User: The target is a DUF3572 domain-containing protein from Alphaproteobacteria.

Target sequence: MPKDNDRGRGAPLETARQLALDALLFLAGDTLRITKFLNVTGMEAATLRERARDDETLIAVLEYLLADETLLFVFAANGSHRPDEVAPALERLQREGDMSGGRR

Starting nanobody, numbered sequentially along the chain: EVQLQESGGGLVQAGGSLRLSCAASGRTFGIYAMGWFRQAPGKEREFVAEIKWSDGSTYYADSVKGRFTISRDNAKNTVYLQMNSLKPEDTAVYYCAAVQSELLGLEYWGQGTQVTVSS

Backbone model:
């Protein structure tokens, strides 16, 4: 798609969700990677399966990735993404959650 | 996200043959299985055929076994449903489905293609 809409806007919500789901699929495609993710987050595999598309899950995935620079660069190279796309995607998902959280 | 596009539907005489195609595009990494379902008017959607991506194993509903063959083209992320010896009872909208990741079980569906078998 042409990039003429990139001026004056951040990453769209659905683009951020798709990037995060790509990251989850990247982790789930390697047994050691997904096992470590589940251990670090305290999430059970059944819960991950049921909530894979939930924004809270996707936020956790991106936070995990951003905490490990080496893994972040492997993900980016594997999925034809730039590493610098991940932090804006996380921010977009967090902003959506804050608006939904009913803080006012 | 995976997009699925069916093609090859149409009108065919009983006893005839038709070949459906379903191309997967978008973020196709990790597709675990693809298959076909169908829904006749007033009926629930029912399973037709499935092929596993890893080893190519196939599964068929009893009602189509021996008449329909599912196959794949690995390079094109495409599955085919060869439908032979068609009967009026095969008239339905045929939907392609895909499952991404064995662990996560993420399901995707096409919009469907109409198959009509006339007597």
């Amino acid at each position: 798609m042409p990039k003429d809409n990139d001026r004056g806007r951040g990453a769209p919500l659905e683009t951020a969700r798709q990037l995060a789901l790509d990251a989850l699929l990247f982790l789930a495609g390697d047994t050691l990677r997904i096992t470590k993710f589940l251990n670090v987050t305290g999430m059970e595999a059944a819960t991950l399966r049921e909530r894979a598309r939930d924004d809270e899950t996707l936020i956790a995935v991106l936070e995990y990735l951003l905490a490990d620079e080496t893994l972040l660069f492997v993900f980016a190279a594997n999925g034809s993404h730039r590493p610098d796309e991940v932090a804006p995607a996380l921010e977009r998902l967090q902003r959506e959650g804050d608006m939904s959280g009913g803080r006012r | 996200e995976v997009q699925l596009q069916e093609s090859g539907g149409g009108l065919v005489q009983a006893g005839g043959s038709l070949r459906l195609s379903c191309a997967a595009s978008g973020r196709t990494f990790g597709i675990y299985a693809m298959g076909w379902f169908r829904q006749a008017p007033g009926k629930e959607r029912e399973f037709v055929a499935e092929i596993k991506w890893s080893d190519g194993s196939t599964y068929y509903a009893d009602s189509v076994k021996g008449r329909f063959t599912i196959s794949r083209d690995n390079a094109k992320n495409t599955v085919y449903l060869q439908m032979n010896s068609l009967k009026p009872e095969d008239t339905a909208v045929y939907y392609c489905a895909a499952v991404q990741s064995e662990l996560l079980g993420l399901e995707y569906w096409g919009q469907g293609t109409q198959v009509t078998v006339s007597s």

All structures and binding outcomes here are computed predictions, not experimental measurements.

With Leu106Ile in the binder's CDR3, is the predicted binding stronger or weaker?

Reply: Much weaker. Leu106 rests against the target's Leu21 and Arg53, while isoleucine keeps only Leu21. Isoleucine branches closer to the backbone, which may fit this spot poorly.

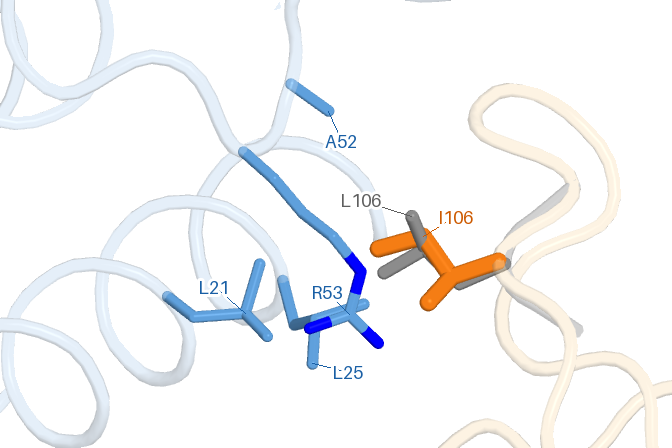
Leu106Ile near target Leu21 and Arg53, with the old side chain gray, the new one orange and target residues blue. Throughout, dashed lines are the polar contacts of just the one model drawn; a bond that most other predictions lack is treated as absent in the text.

User: True or false: Leu103His, also in CDR3, would cost predicted binding.

Reply: True, a great deal. Leu103 makes a hydrophobic contact with the target's Ile34, and with histidine the binder has no reliable placement. A polar ring probably suits that greasy neighbor badly.

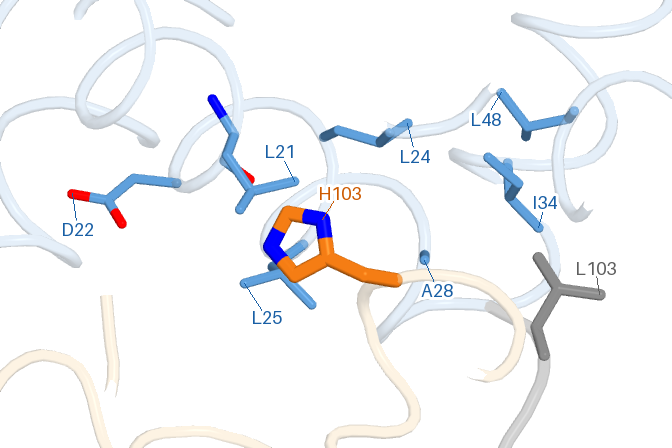
Leu103His, overlaid on the earlier pose, near target Ala28 and Ile34.

User: What does Tyr108Asp in CDR3 do to the modelled interaction?

Reply: It loosens it sharply. Tyr108 only grazes the target's Leu21 and Arg53, yet the aspartate variant docks without confidence. Such slight contacts do not explain the loss; the ring may support the loop's shape.

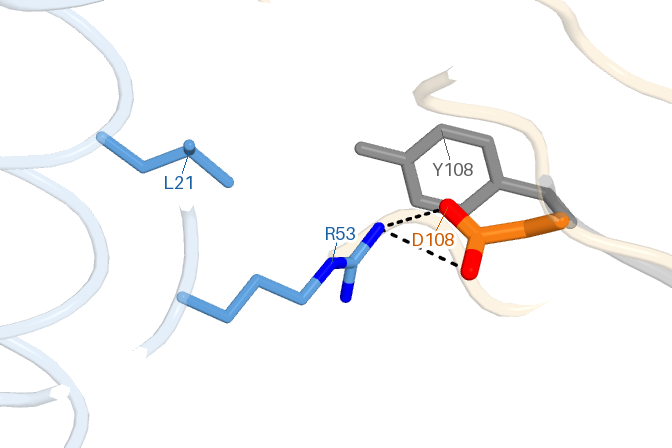
Tyr108Asp near target Leu21 and Arg53.

User: Is Tyr32Asn in CDR1, together with Leu106Ile, predicted to be beneficial, detrimental or neutral?

Reply: Strongly detrimental, with no dependable binding geometry. The binder's Tyr32 has no consistent target contact to lose. Leu106Ile is damaging alone, so the asparagine's effect is unclear.

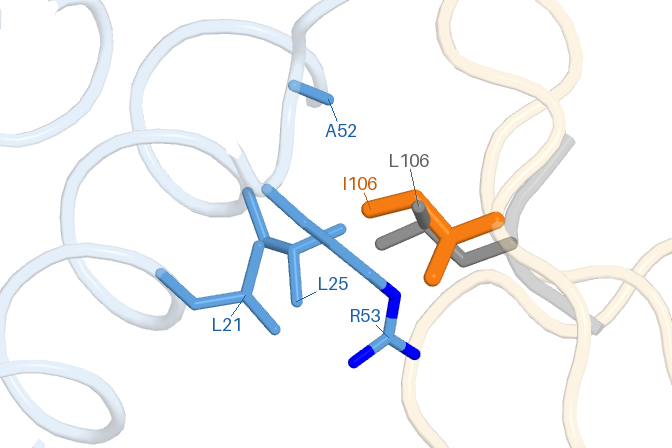
Leu106Ile near target Leu21, Leu25 and Arg53.

User: Would Leu103Tyr with Leu104Ile, both in CDR3, give a stronger or weaker predicted binder?

Reply: Stronger. Tyr103 keeps the contact with the target's Ile34, adds Ala28 and Arg49, and makes a backbone hydrogen bond to Arg49. Ile104 still nestles against the target's Leu24, Ala28 and Leu48, but gives up Leu25. The ring's wider reach may help, though neither substitution is tested alone. Both carry forward in the best design so far.

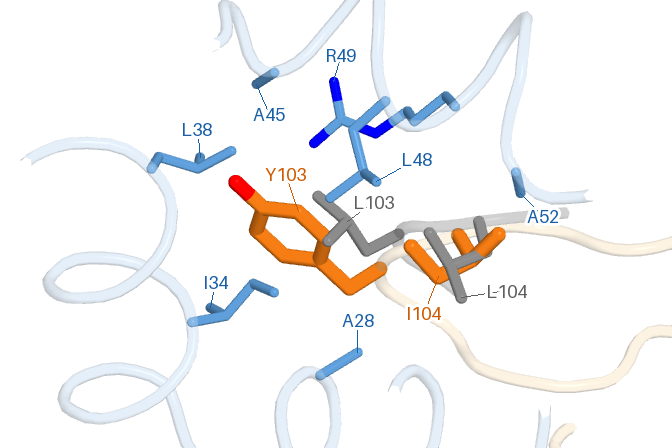
Leu103Tyr and Leu104Ile among target Ala28, Ile34, Leu48 and Arg49.

User: True or false: adding Arg27His in CDR1 would reduce predicted binding.

Reply: False; it gains binding. Arg27 lies against the target's Gln18 and Asp22, forming a salt bridge with the latter. Histidine keeps the Gln18 contact and hydrogen-bonds to Asp22 instead. A shorter, less flexible side chain may hold this polar patch more economically. His27 joins Tyr103 and Ile104 in the best design so far.

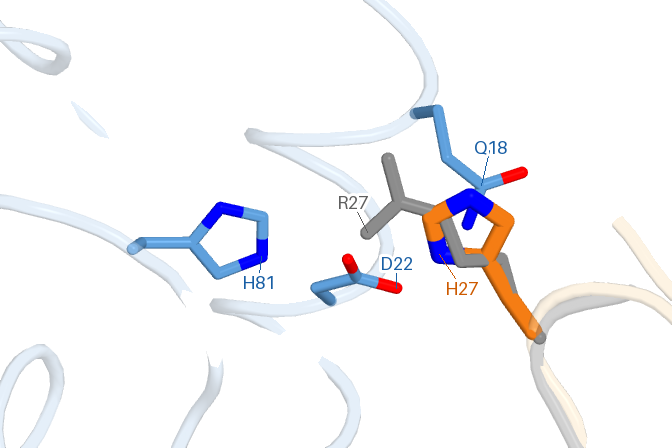
Arg27His near target Gln18 and Asp22.

User: Say what Ser101Ala with Ile104Tyr does to that design's predicted interaction.

Reply: It loosens it greatly, leaving the docking uncertain. Ser101, in CDR3, only brushes the target's Leu25 and Ala28, whereas Ile104 sits among Leu24, Ala28 and Leu48. Tyrosine may be too bulky there, but the alanine could also contribute.

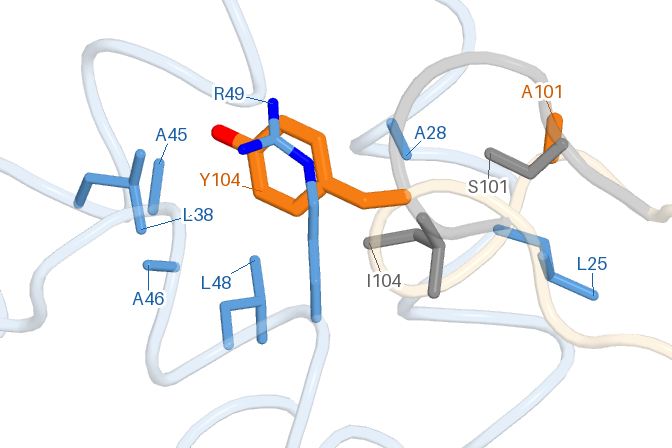
Ser101Ala and Ile104Tyr, overlaid on the earlier pose, near target Leu25, Ala28 and Leu48.

User: Choose one label for the predicted effect of Leu106Val: beneficial, detrimental or neutral.

Reply: Detrimental, by a wide margin. In the best design so far, Leu106 leans on the target's Leu21; with valine, no convincing complex emerges. Valine is shorter and branches early like isoleucine, suggesting that leucine's shape matters beyond its hydrophobicity.

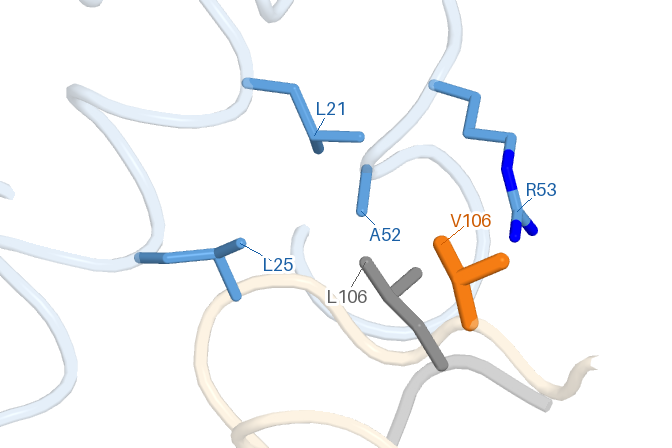
Leu106Val, overlaid on the earlier pose, near target Leu21 and Leu25.

User: With His27Phe, would you expect a stronger or weaker binder?

Reply: A much weaker one is predicted, with no settled position on the target. Phenylalanine offers a ring but cannot replace histidine's hydrogen bond to the target's Asp22, which probably matters.

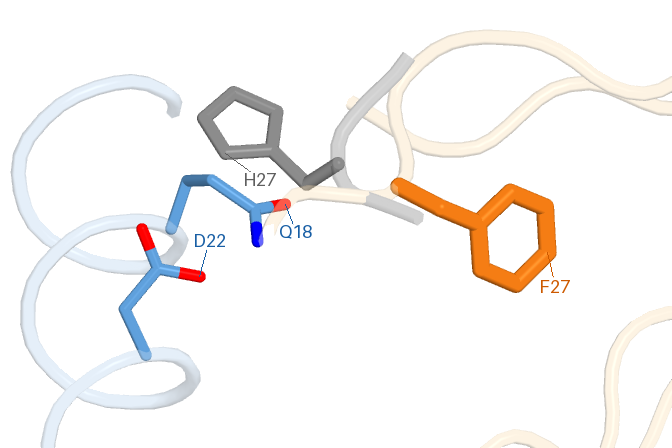
His27Phe near target Gln18 and Asp22.

User: True or false: His27Ser with Phe29Trp, both in CDR1, would cost predicted binding.

Reply: True, heavily, and the binder's placement becomes unreliable. Serine may be too short to reach the target's Asp22 as histidine does. Tryptophan may crowd the target's Leu25, where Phe29 normally rests. Either could be responsible.

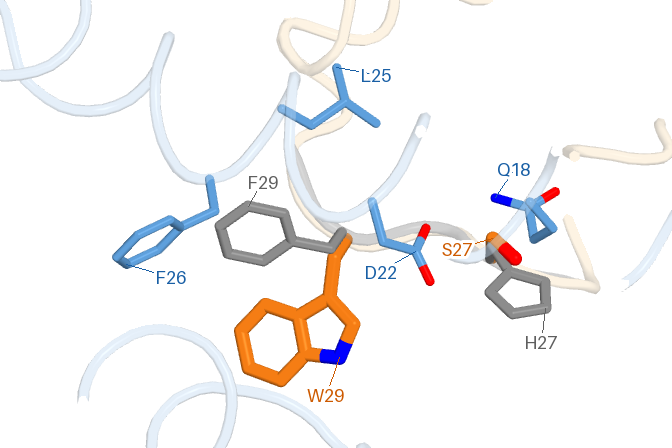
His27Ser and Phe29Trp, overlaid on the earlier pose, near target Gln18, Asp22 and Leu25.

User: How does Phe29Thr with Ser101Tyr affect the modelled interaction?

Reply: It loosens it severely, and no trustworthy arrangement remains. Threonine removes the ring covering the target's Leu25, while tyrosine adds bulk where serine just skims Leu25 and Ala28. Lost packing and crowding are both plausible causes.

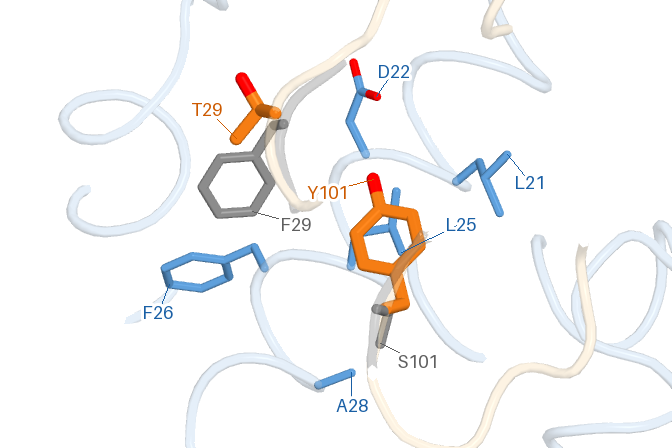
Phe29Thr and Ser101Tyr, overlaid on the earlier pose, near target Leu25 and Ala28.

User: Is Ile104Lys predicted to be beneficial, detrimental or neutral?

Reply: Highly detrimental. Isoleucine fits against the target's Leu24, Ala28 and Leu48, while the lysine variant finds no clear binding mode. Burying a charge among these nonpolar residues is likely costly.

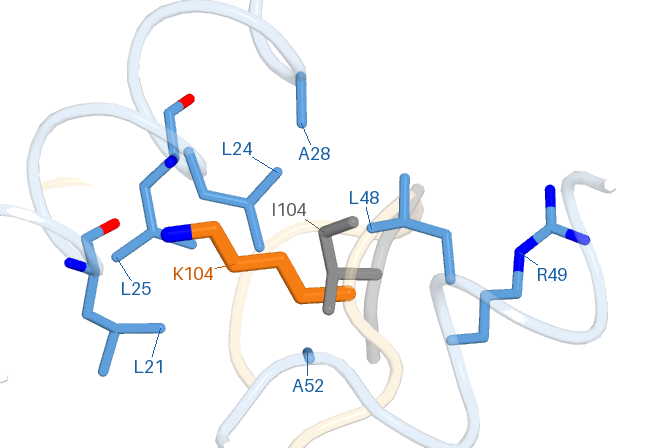
Ile104Lys, overlaid on the earlier pose, near target Leu24, Ala28 and Leu48.

User: Does Tyr103Leu with Leu106Ile make the predicted binder stronger or weaker?

Reply: Far weaker. Leu103 retains the target's Ile34 and the backbone hydrogen bond to Arg49, but loses tyrosine's packing against Ala28 and Arg49. Ile106 trades a firm contact with the target's Leu21 for glancing ones with Leu21, Leu25 and Arg53. Both positions pack less well, so the blame may be shared.

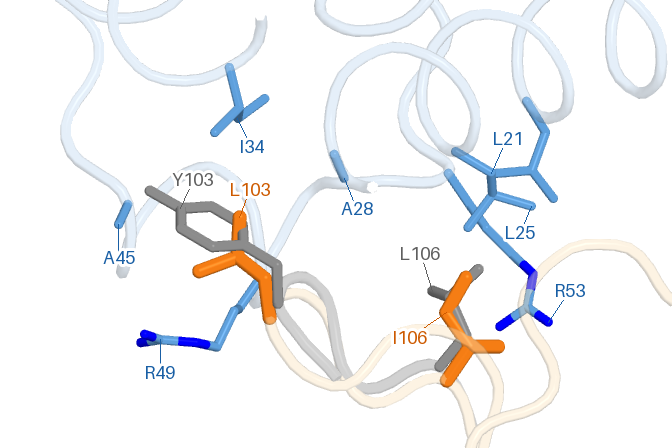
Tyr103Leu and Leu106Ile near target Leu21, Ala28, Ile34 and Arg49.

User: True or false: His27Tyr would lower predicted binding.

Reply: True, substantially. Tyrosine lies against the target's Asp22 and Leu25, but loses the Gln18 contact and the hydrogen bond to Asp22. The binder's Glu1 also loses its backbone hydrogen bond to Gln18, while Leu106 gains contact with Leu25. The extra packing apparently cannot replace those polar links.

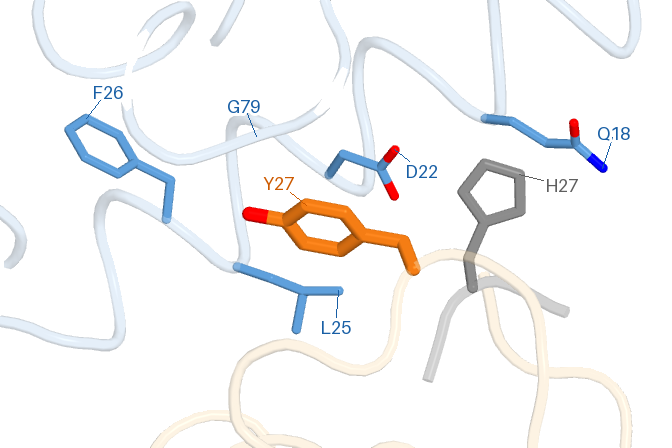
His27Tyr near target Gln18, Asp22 and Leu25.

User: Say what Tyr103Glu with Ile104Pro does to the predicted interaction.

Reply: It loosens it drastically, leaving no credible docked structure. Glutamate puts a charge where tyrosine covers the target's Ala28, Ile34 and Arg49. Proline constrains the loop and may not fill the space by the target's Leu24 and Leu48. Their effects cannot be separated.

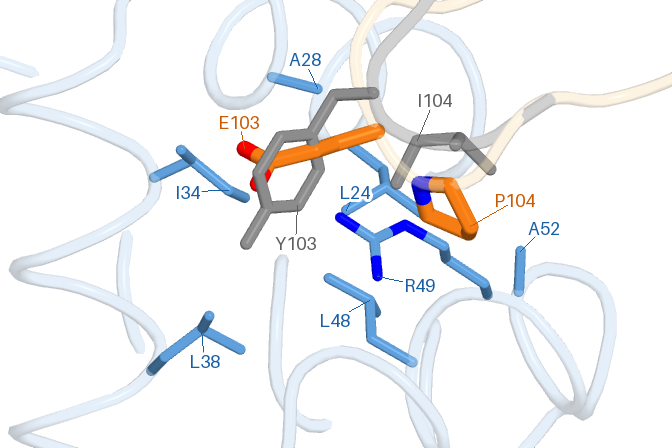
Tyr103Glu and Ile104Pro, overlaid on the earlier pose, near target Leu24, Ile34, Leu48 and Arg49.

User: Which label fits the prediction for Tyr103Ile with Leu106Ile: beneficial, detrimental or neutral?

Reply: Very detrimental. Ile103 keeps the target's Ile34 and the backbone hydrogen bond to Arg49, but loses the packing against Ala28 and Arg49. Ile106 still meets the target's Leu21. Since Leu106Ile alone harms the starting design, the missing ring need not explain everything.

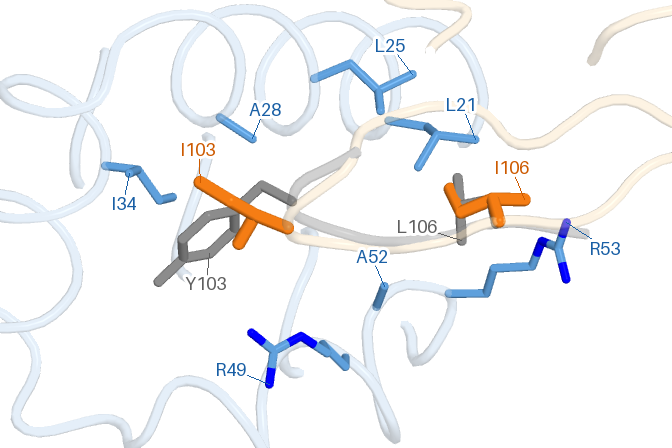
Tyr103Ile and Leu106Ile near target Leu21, Ala28, Ile34 and Arg49.

User: Which design is best overall, and what does this target want?

Reply: The best carries Arg27His, Leu103Tyr and Leu104Ile. It is predicted to bind far better than the start, with moderate confidence in the modelled interface.

Final sequence: EVQLQESGGGLVQAGGSLRLSCAASGHTFGIYAMGWFRQAPGKEREFVAEIKWSDGSTYYADSVKGRFTISRDNAKNTVYLQMNSLKPEDTAVYYCAAVQSEYIGLEYWGQGTQVTVSS

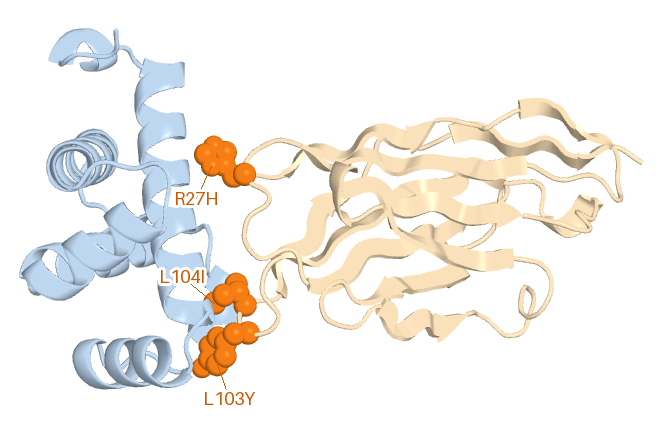
The final complex, with the target pale blue, the binder pale orange and changed side chains as orange spheres.

The predictions favor close-fitting cover for the target's hydrophobic helical surface. In CDR3, that means Tyr103 across the target's Ala28, Ile34 and Arg49, paired with a compact aliphatic Ile104 against Leu24, Ala28 and Leu48. Position 106 prefers leucine against the target's Leu21, while the binder's Phe29 and Gln100 cover Leu25.

At the polar edge, they favor a side chain at binder position 27 that bonds to the target's Asp22, with histidine ahead of arginine. The binder's Glu1 adds a backbone hydrogen bond to the target's Gln18 and a salt bridge with Arg53.

They argue against isoleucine or valine at binder position 106, lysine at 104, histidine at 103, phenylalanine or tyrosine at 27, and aspartate at 108. Substitutions at 29, 32 and 101 appear only in pairs that fare poorly, so those positions' own preferences remain uncertain.